# Nanobody swaps against a Rap1a immunity protein domain

The target was a Rap1a immunity protein domain-containing protein from Pseudomonadota, possibly just one domain of it. The site was a largely helical surface with adjoining loops, where hydrophobic side chains lay among acidic ones.

Target sequence: MVLFATPTAADHMYVDTETLSGWCEPYKVGDPGPGPLCAGYINGVADILAHGVPLHAQWACIPHTVSLNELRNLIFLQLDLVVNELDQDSSGGHKNAHIWVAEVLAGAYPCFPPNGE

Starting nanobody: QVQLVESGGGLVQPGGSLRLSCAASRSTLSNYNMGWYRQAPGKERESVASHTIVGVINYADSVKGRFTISRDNAKNTVYLQMNSLKPEDTAVYYCTTYLTPSSKLSWGQGTQVTVSS

All structures were computer models, and the effects on binding were predicted by scoring them, with nothing measured. Numbering ran sequentially along each chain, without an antibody scheme.

At the start, the binder's CDR1 touched target Leu77, CDR2 lay across Leu74 and the Ala108–Phe112 stretch, and CDR3 reached Leu81, Glu103 and Val104. Each candidate carried several binder swaps and was compared with the parent sequence, the best design up to that point.

## Asparagine 31 to tyrosine, valine 56 to isoleucine, serine 103 to threonine

This candidate came out ahead in the prediction and became the parent sequence. In CDR1, Tyr31 kept asparagine's packing on target Leu77 and added a backbone hydrogen bond to Gln78. In CDR2, Ile56 stayed on target Pro110 but traded Phe112 for Tyr109, while CDR3's Thr103, like the serine, made no lasting contact. Larger side chains may have covered these hydrophobic patches better, but the pose also moved, and no single swap could be credited.

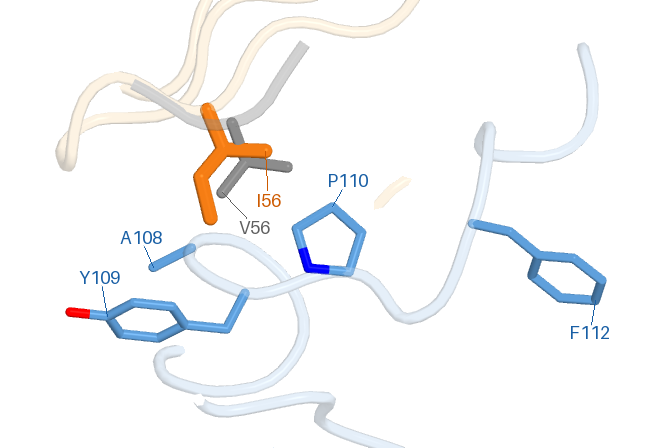
Valine 56 to isoleucine beside target Tyr109, Pro110 and Phe112, with the old side chain gray, the new one orange and target residues blue. Dashes in these pictures mark polar contacts in a single prediction; the text follows the consensus of the predictions, so the two can differ.

## Threonine 52 to isoleucine, serine 102 to proline

The calculation strongly disfavored this pair and found no reliable pose. Thr52 in CDR2 had hydrogen-bonded to the backbone of target Ala108 while packing against Ala108 and Pro110. Isoleucine lacks a hydroxyl, which suggested a lost anchor, although proline could also have distorted CDR3, where Ser102 had made no stable contact.

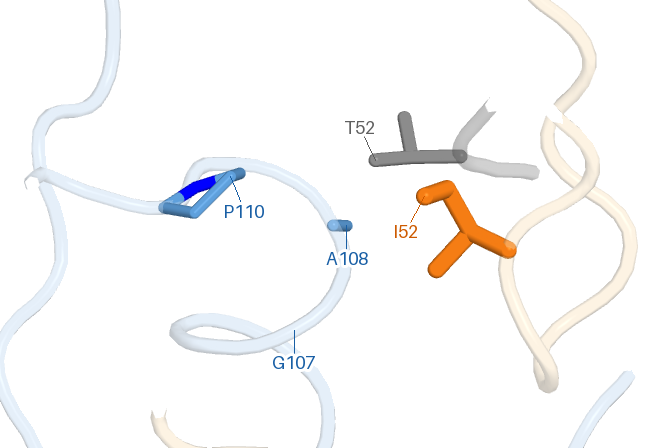
Threonine 52 to isoleucine near target Gly107, Ala108 and Pro110.

## Tyrosine 32 to leucine, threonine 52 to tyrosine, lysine 104 to histidine

The result was far inferior by the score, and its placement was uncertain. CDR1 gave up the Tyr32 ring that had rested on target Leu81, and a bulky ring replaced Thr52 against Ala108, where there was probably little room. Lys104 in CDR3 had no regular partner to lose.

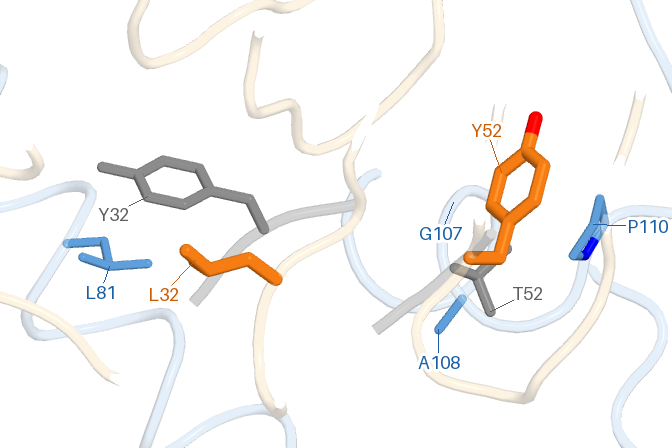
Threonine 52 to tyrosine and tyrosine 32 to leucine, with target Leu81, Ala108 and Pro110.

## Isoleucine 53 to arginine, tyrosine 59 to threonine, leucine 99 to valine

These swaps were expected to hurt badly, and the model could not dock the binder convincingly. Ile53 in CDR2 had packed against target Leu74, an unlikely partner for a charged arginine. Valine also shortened CDR3's Leu99, which had reached target Glu103 and Val104. Tyr59 in CDR2 had lain outside the interface.

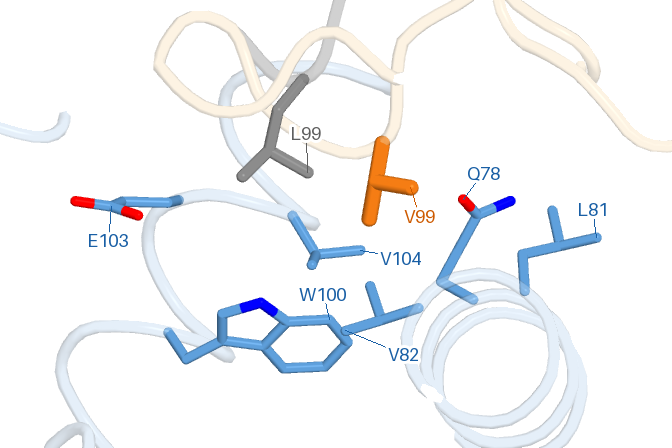
Leucine 99 to valine near target Leu81, Glu103 and Val104.

## Serine 50 to alanine, leucine 105 to phenylalanine

This candidate fell behind in the prediction. Neither position, in CDR2 and CDR3 respectively, held a target contact before or after, so any effect was presumably indirect. The binder moved, gaining CDR3 contacts, including a hydrogen bond from Ser102 to target Glu103, but pulling Tyr32 off target Leu81 and Ile56 off Pro110.

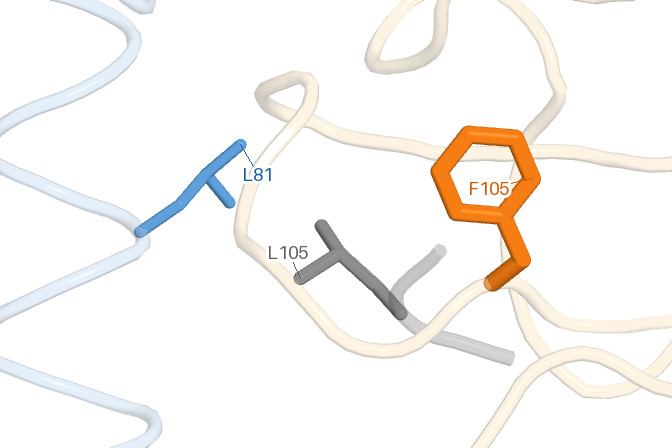
Leucine 105 to phenylalanine, shown with target Leu81.

## Tyrosine 31 to tryptophan, tyrosine 59 to lysine, proline 101 to methionine

The calculation disfavored this combination. Trp31 settled on target Leu81, giving up tyrosine's packing on Leu77 and its backbone bond to Gln78, so the larger ring perhaps could not sit in the same place. Ile56 also left target Pro110. Binder position 59 and CDR3 position 101 remained without lasting partners.

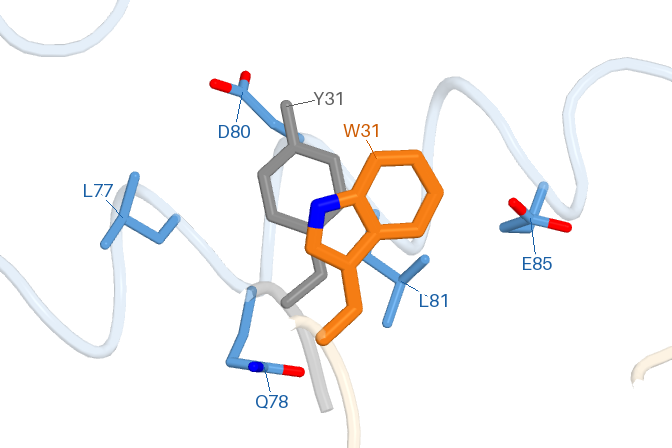
Tyrosine 31 to tryptophan among target Leu77, Gln78 and Leu81.

## Isoleucine 53 to valine, threonine 100 to isoleucine

By the score, this pair was inferior. The shorter Val53 lay on target Ala108 instead of Leu74. In CDR3, Thr100 had packed on target Glu103, whereas Ile100 only grazed that area. In the altered pose, binder Pro101 picked up target Trp100 and Glu103, but Leu99 lost Glu103 and Val104, apparently a poor exchange.

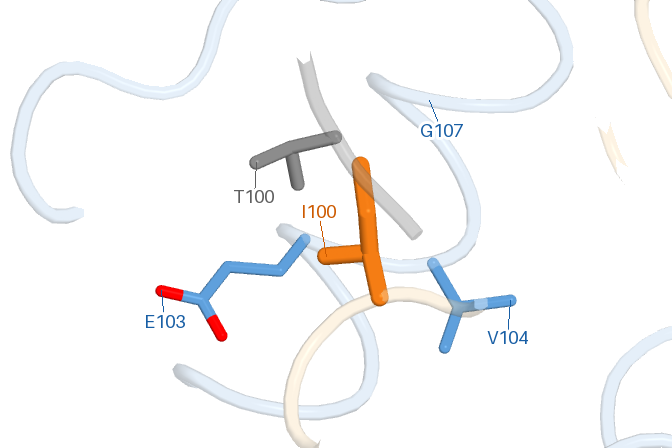
Threonine 100 to isoleucine near target Glu103, Val104 and Gly107, with the old binder laid onto the new pose.

## Tyrosine 31 to aspartate, leucine 99 to valine

These two swaps were expected to hurt. Asp31 still touched target Leu77 but lost the backbone bond to Gln78, and it offered a charge where a ring had covered the leucine. As the pose changed, Val99 met target Gln78 instead of Glu103 and Val104. Reduced hydrophobic cover at both positions was a plausible cause.

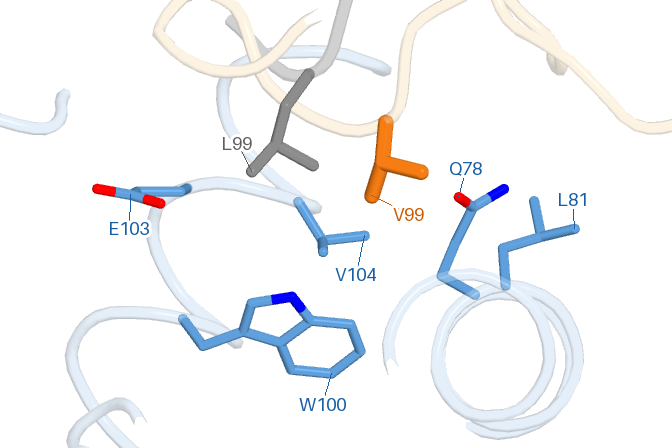
Leucine 99 to valine near target Gln78, Glu103 and Val104.

## Serine 30 to tyrosine, tyrosine 31 to asparagine

This CDR1 candidate came out behind in the prediction. Asn31 retained the backbone bond to target Gln78 but not the packing on Leu77. Tyr30 did not compensate, losing even serine's faint contact with that leucine, and Ile56 slipped off target Pro110. The ring seemed more useful at position 31 than next door.

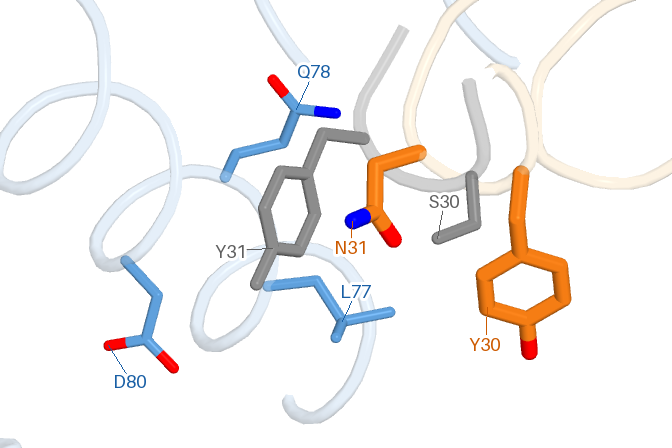
Tyrosine 31 to asparagine and serine 30 to tyrosine, near target Leu77, Gln78 and Asp80.

## Serine 30 to glycine, asparagine 33 to methionine

The prediction put this pair far behind, with no trustworthy complex. Ser30 had only brushed target Leu77, and Asn33, also in CDR1, had brushed Gly107 and Ala108. Such light contacts did not explain the drop, though glycine may have loosened the loop or methionine crowded the target backbone.

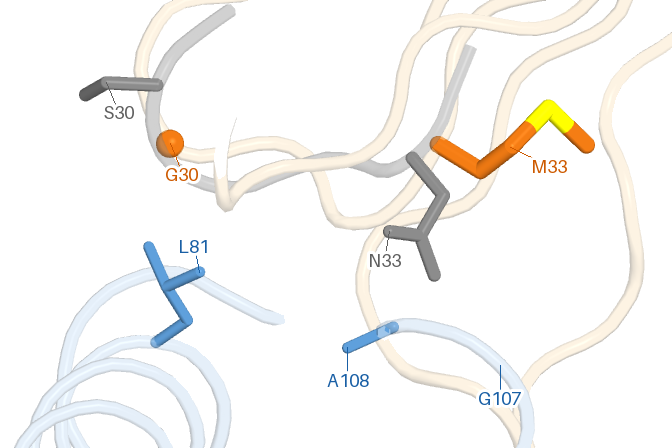
Asparagine 33 to methionine and serine 30 to glycine, with target Leu81, Gly107 and Ala108.

## Threonine 52 to asparagine, isoleucine 53 to valine, isoleucine 56 to valine

This CDR2 combination was heavily disfavored by the calculation and had no dependable pose. The valines trimmed side chains that had packed on target Leu74, Tyr109 and Pro110. Asparagine can hydrogen-bond, but may not have reproduced threonine's compact fit against target Ala108.

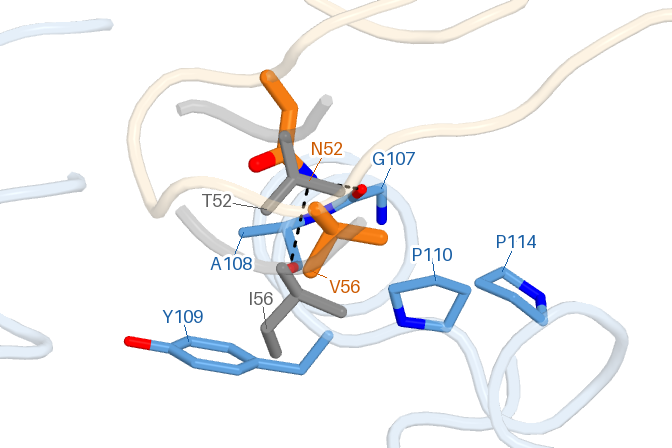
Threonine 52 to asparagine and isoleucine 56 to valine, along target Ala108, Tyr109 and Pro110.

## Serine 30 to arginine, tyrosine 32 to valine, serine 102 to phenylalanine

The candidate proved inferior by the score. Where Tyr32 had packed on target Leu81, Val32 only skimmed Leu81 and Gln78 in a shifted pose, probably for lack of reach. Arg30 lost serine's marginal contact with target Leu77, and Phe102 found no partner.

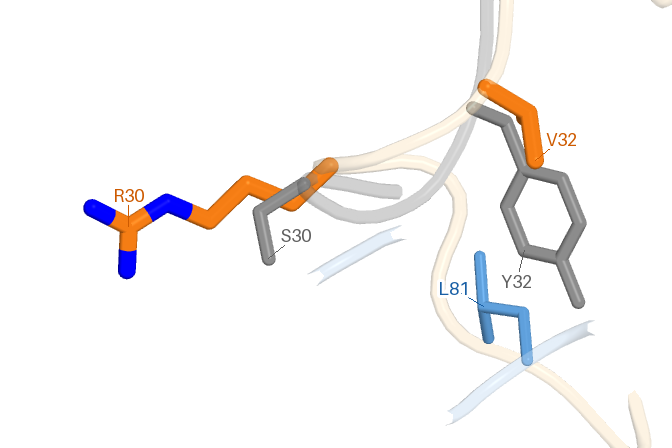
Tyrosine 32 to valine and serine 30 to arginine, with target Leu81.

## Isoleucine 53 to lysine, asparagine 58 to leucine

These CDR2 swaps were expected to hurt greatly, and no credible pose emerged. Lysine, like arginine earlier, put a charge where isoleucine had met target Leu74. That seemed the likelier problem, since Asn58 had only grazed target Pro114, but the two effects were not separated.

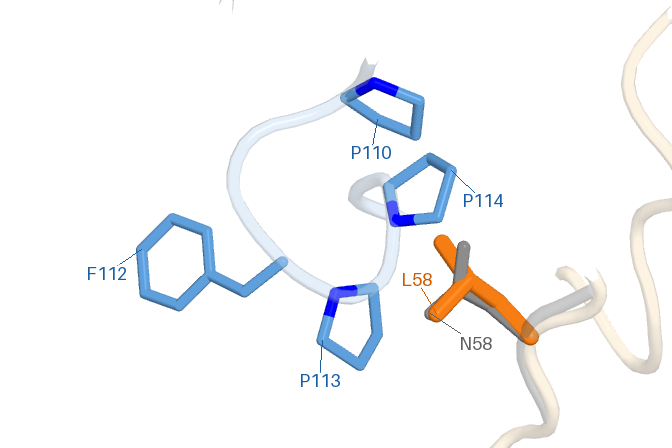
Asparagine 58 to leucine near target Phe112 and Pro114, with the variant laid onto the earlier design's pose.

## Tyrosine 32 to methionine, threonine 100 to tyrosine

This pair finished far behind in the prediction. The binder shifted, Met32 failed to hold tyrosine's contact with target Leu81, and Tyr100 merely brushed Glu103 and Gly107 where threonine had packed on Glu103. Neither a flexible chain at 32 nor added bulk at 100 appeared to fit.

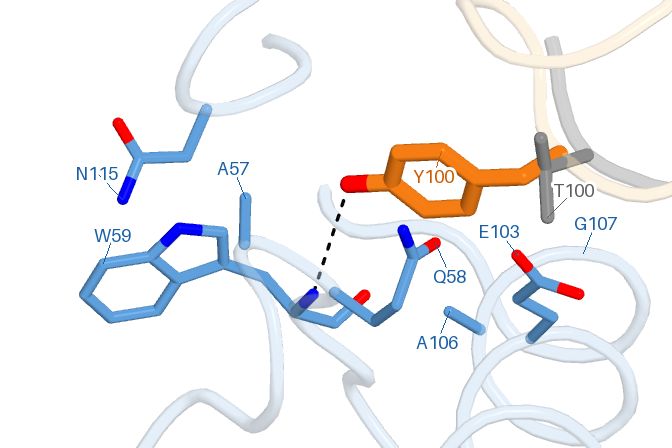
Threonine 100 to tyrosine near target Trp59, Glu103 and Gly107.

## Valine 54 to proline, proline 101 to phenylalanine

The calculation favored this candidate, making it the parent sequence. Pro54 in CDR2 kept valine's contacts with target Ala108 and Tyr109. Pro101 had made no lasting contact, but Phe101 nestled among target Val82, Leu86, Ser91, Trp100, Glu103 and Val104. Filling this largely hydrophobic patch with a rigid ring was the likeliest benefit, although Pro54 may have contributed.

The pose moved too. Binder Ser27 hydrogen-bonded to target Glu85 and Tyr31 reached Asp80 and Glu85, while Leu99 left Glu103 and Val104, and Ile56 left Pro110.

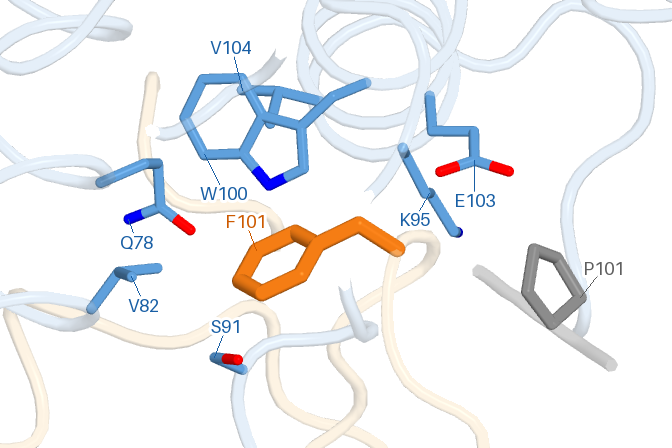
Proline 101 to phenylalanine among target Val82, Trp100 and Val104, with the old binder laid onto the new pose.

## Tyrosine 31 to methionine, threonine 52 to tyrosine, leucine 99 to tyrosine

Against the new parent sequence, this set was far inferior by the score and could not be placed reliably. Tyr31 had packed on target Leu77, Asp80, Leu81 and Glu85, and methionine could not supply its side-chain hydrogen bond to Asp80. Rings also replaced Thr52 at target Ala108 and Leu99 at Leu81. Any of these changes could have been responsible.

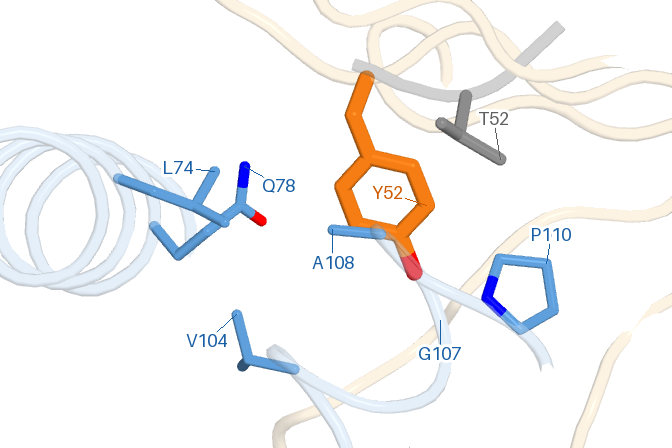
Threonine 52 to tyrosine near target Gly107, Ala108 and Pro110.

## Serine 27 to lysine, threonine 100 to lysine

The two lysines were expected to hurt severely. In CDR1, Lys27 turned serine's hydrogen bond with target Glu85 into a salt bridge. However, Lys100 lost threonine's bond to the target Glu103 backbone and its packing on Gly107. In the displaced pose, Tyr31 lost its packing on target Asp80 and Glu85, and Phe101 left Val82. Matching charges apparently could not offset the poorer fit.

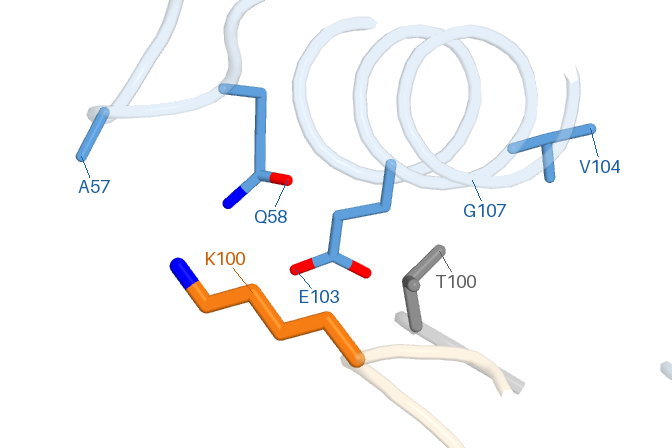
Threonine 100 to lysine near target Glu103, Val104 and Gly107.

## Tyrosine 32 to serine, asparagine 33 to leucine

The calculation sharply disfavored this pair, leaving the pose unresolved. Serine removed the ring that had lain on target Leu81. Leucine, like methionine earlier, put a nonpolar group where Asn33 had lightly touched target Gly107 and Ala108, a spot that may have preferred a polar side chain.

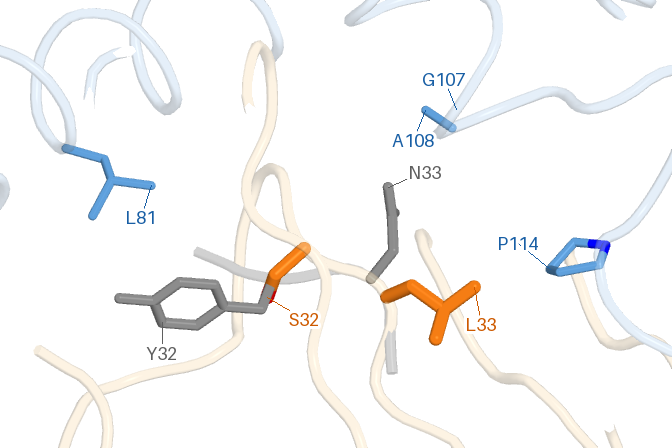
Asparagine 33 to leucine and tyrosine 32 to serine near target Leu81, Gly107 and Ala108, with the variant laid onto the earlier design's pose.

## Serine 30 to glutamine, methionine 34 to valine

This candidate was superior by the score and was carried forward. Gln30 packed on target Leu77, which serine had only brushed. Position 34 made no lasting contact with either side chain, though valine may have reshaped CDR1 from within. As the binder shifted, Tyr31 gained target Leu86, and Tyr32 packed against and hydrogen-bonded to Asp87. These gains seemingly outweighed Ser27's lost bond to target Glu85 and Tyr31's lost packing on Asp80 and Glu85.

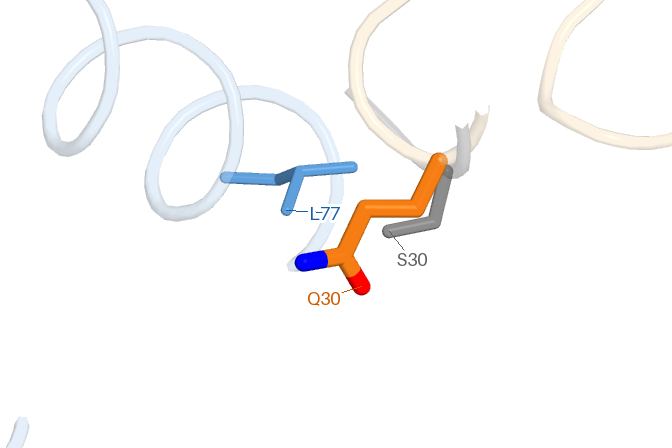
Serine 30 to glutamine beside target Leu77.

## The resulting design and the target's preferences

That last candidate was the best overall, coming out far ahead of the start in the prediction, with a confidently modelled interface. It carried Gln30, Tyr31, Val34, Pro54, Ile56, Phe101 and Thr103.

Final nanobody: QVQLVESGGGLVQPGGSLRLSCAASRSTLQYYNVGWYRQAPGKERESVASHTIPGIINYADSVKGRFTISRDNAKNTVYLQMNSLKPEDTAVYYCTTYLTFSTKLSWGQGTQVTVSS

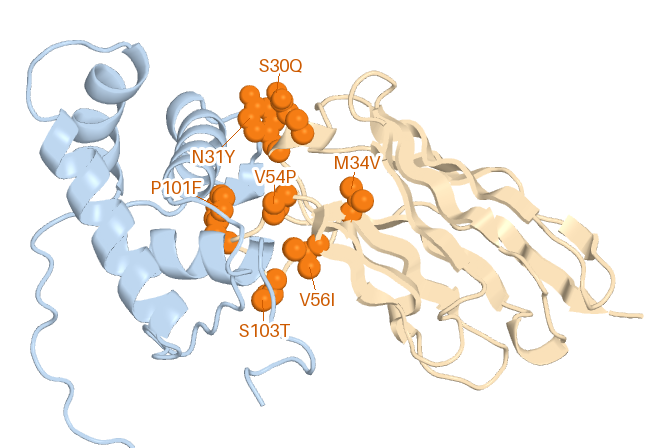
The final complex, with the target pale blue, the binder pale orange and side chains that differ from the start as orange spheres.

Because swaps came in groups, the preferences at individual positions remained inferences. The predictions favored aromatic cover of the target's helices: binder Phe101 against Val82, Trp100 and Val104, and Tyr31 across Leu77, Leu81 and Leu86, with Gln30 and Leu99 packing alongside. Tyrosine also suited the acidic rim, where Tyr31 bonded to target Asp80 and Tyr32 to Asp87. Nearby, binder Lys104 formed a salt bridge with target Asp89.

Around target Gly107 and Ala108, the predictions favored compact polar side chains. Binder Thr52 and Asn33 hydrogen-bonded to the backbone there, while Thr100 packed against it and bonded to target Gln78. The rest of CDR2 supplied nonpolar contacts, with Ile53 on target Leu74 and Pro54 and Ile56 on Tyr109.

The calculations argued against replacing Thr52 or Thr100, putting a positive charge at 53, making 33 hydrophobic, or giving up either tyrosine at 31 and 32. They leaned toward filling the hydrophobic patches while leaving the small hydrogen-bonding residues in place.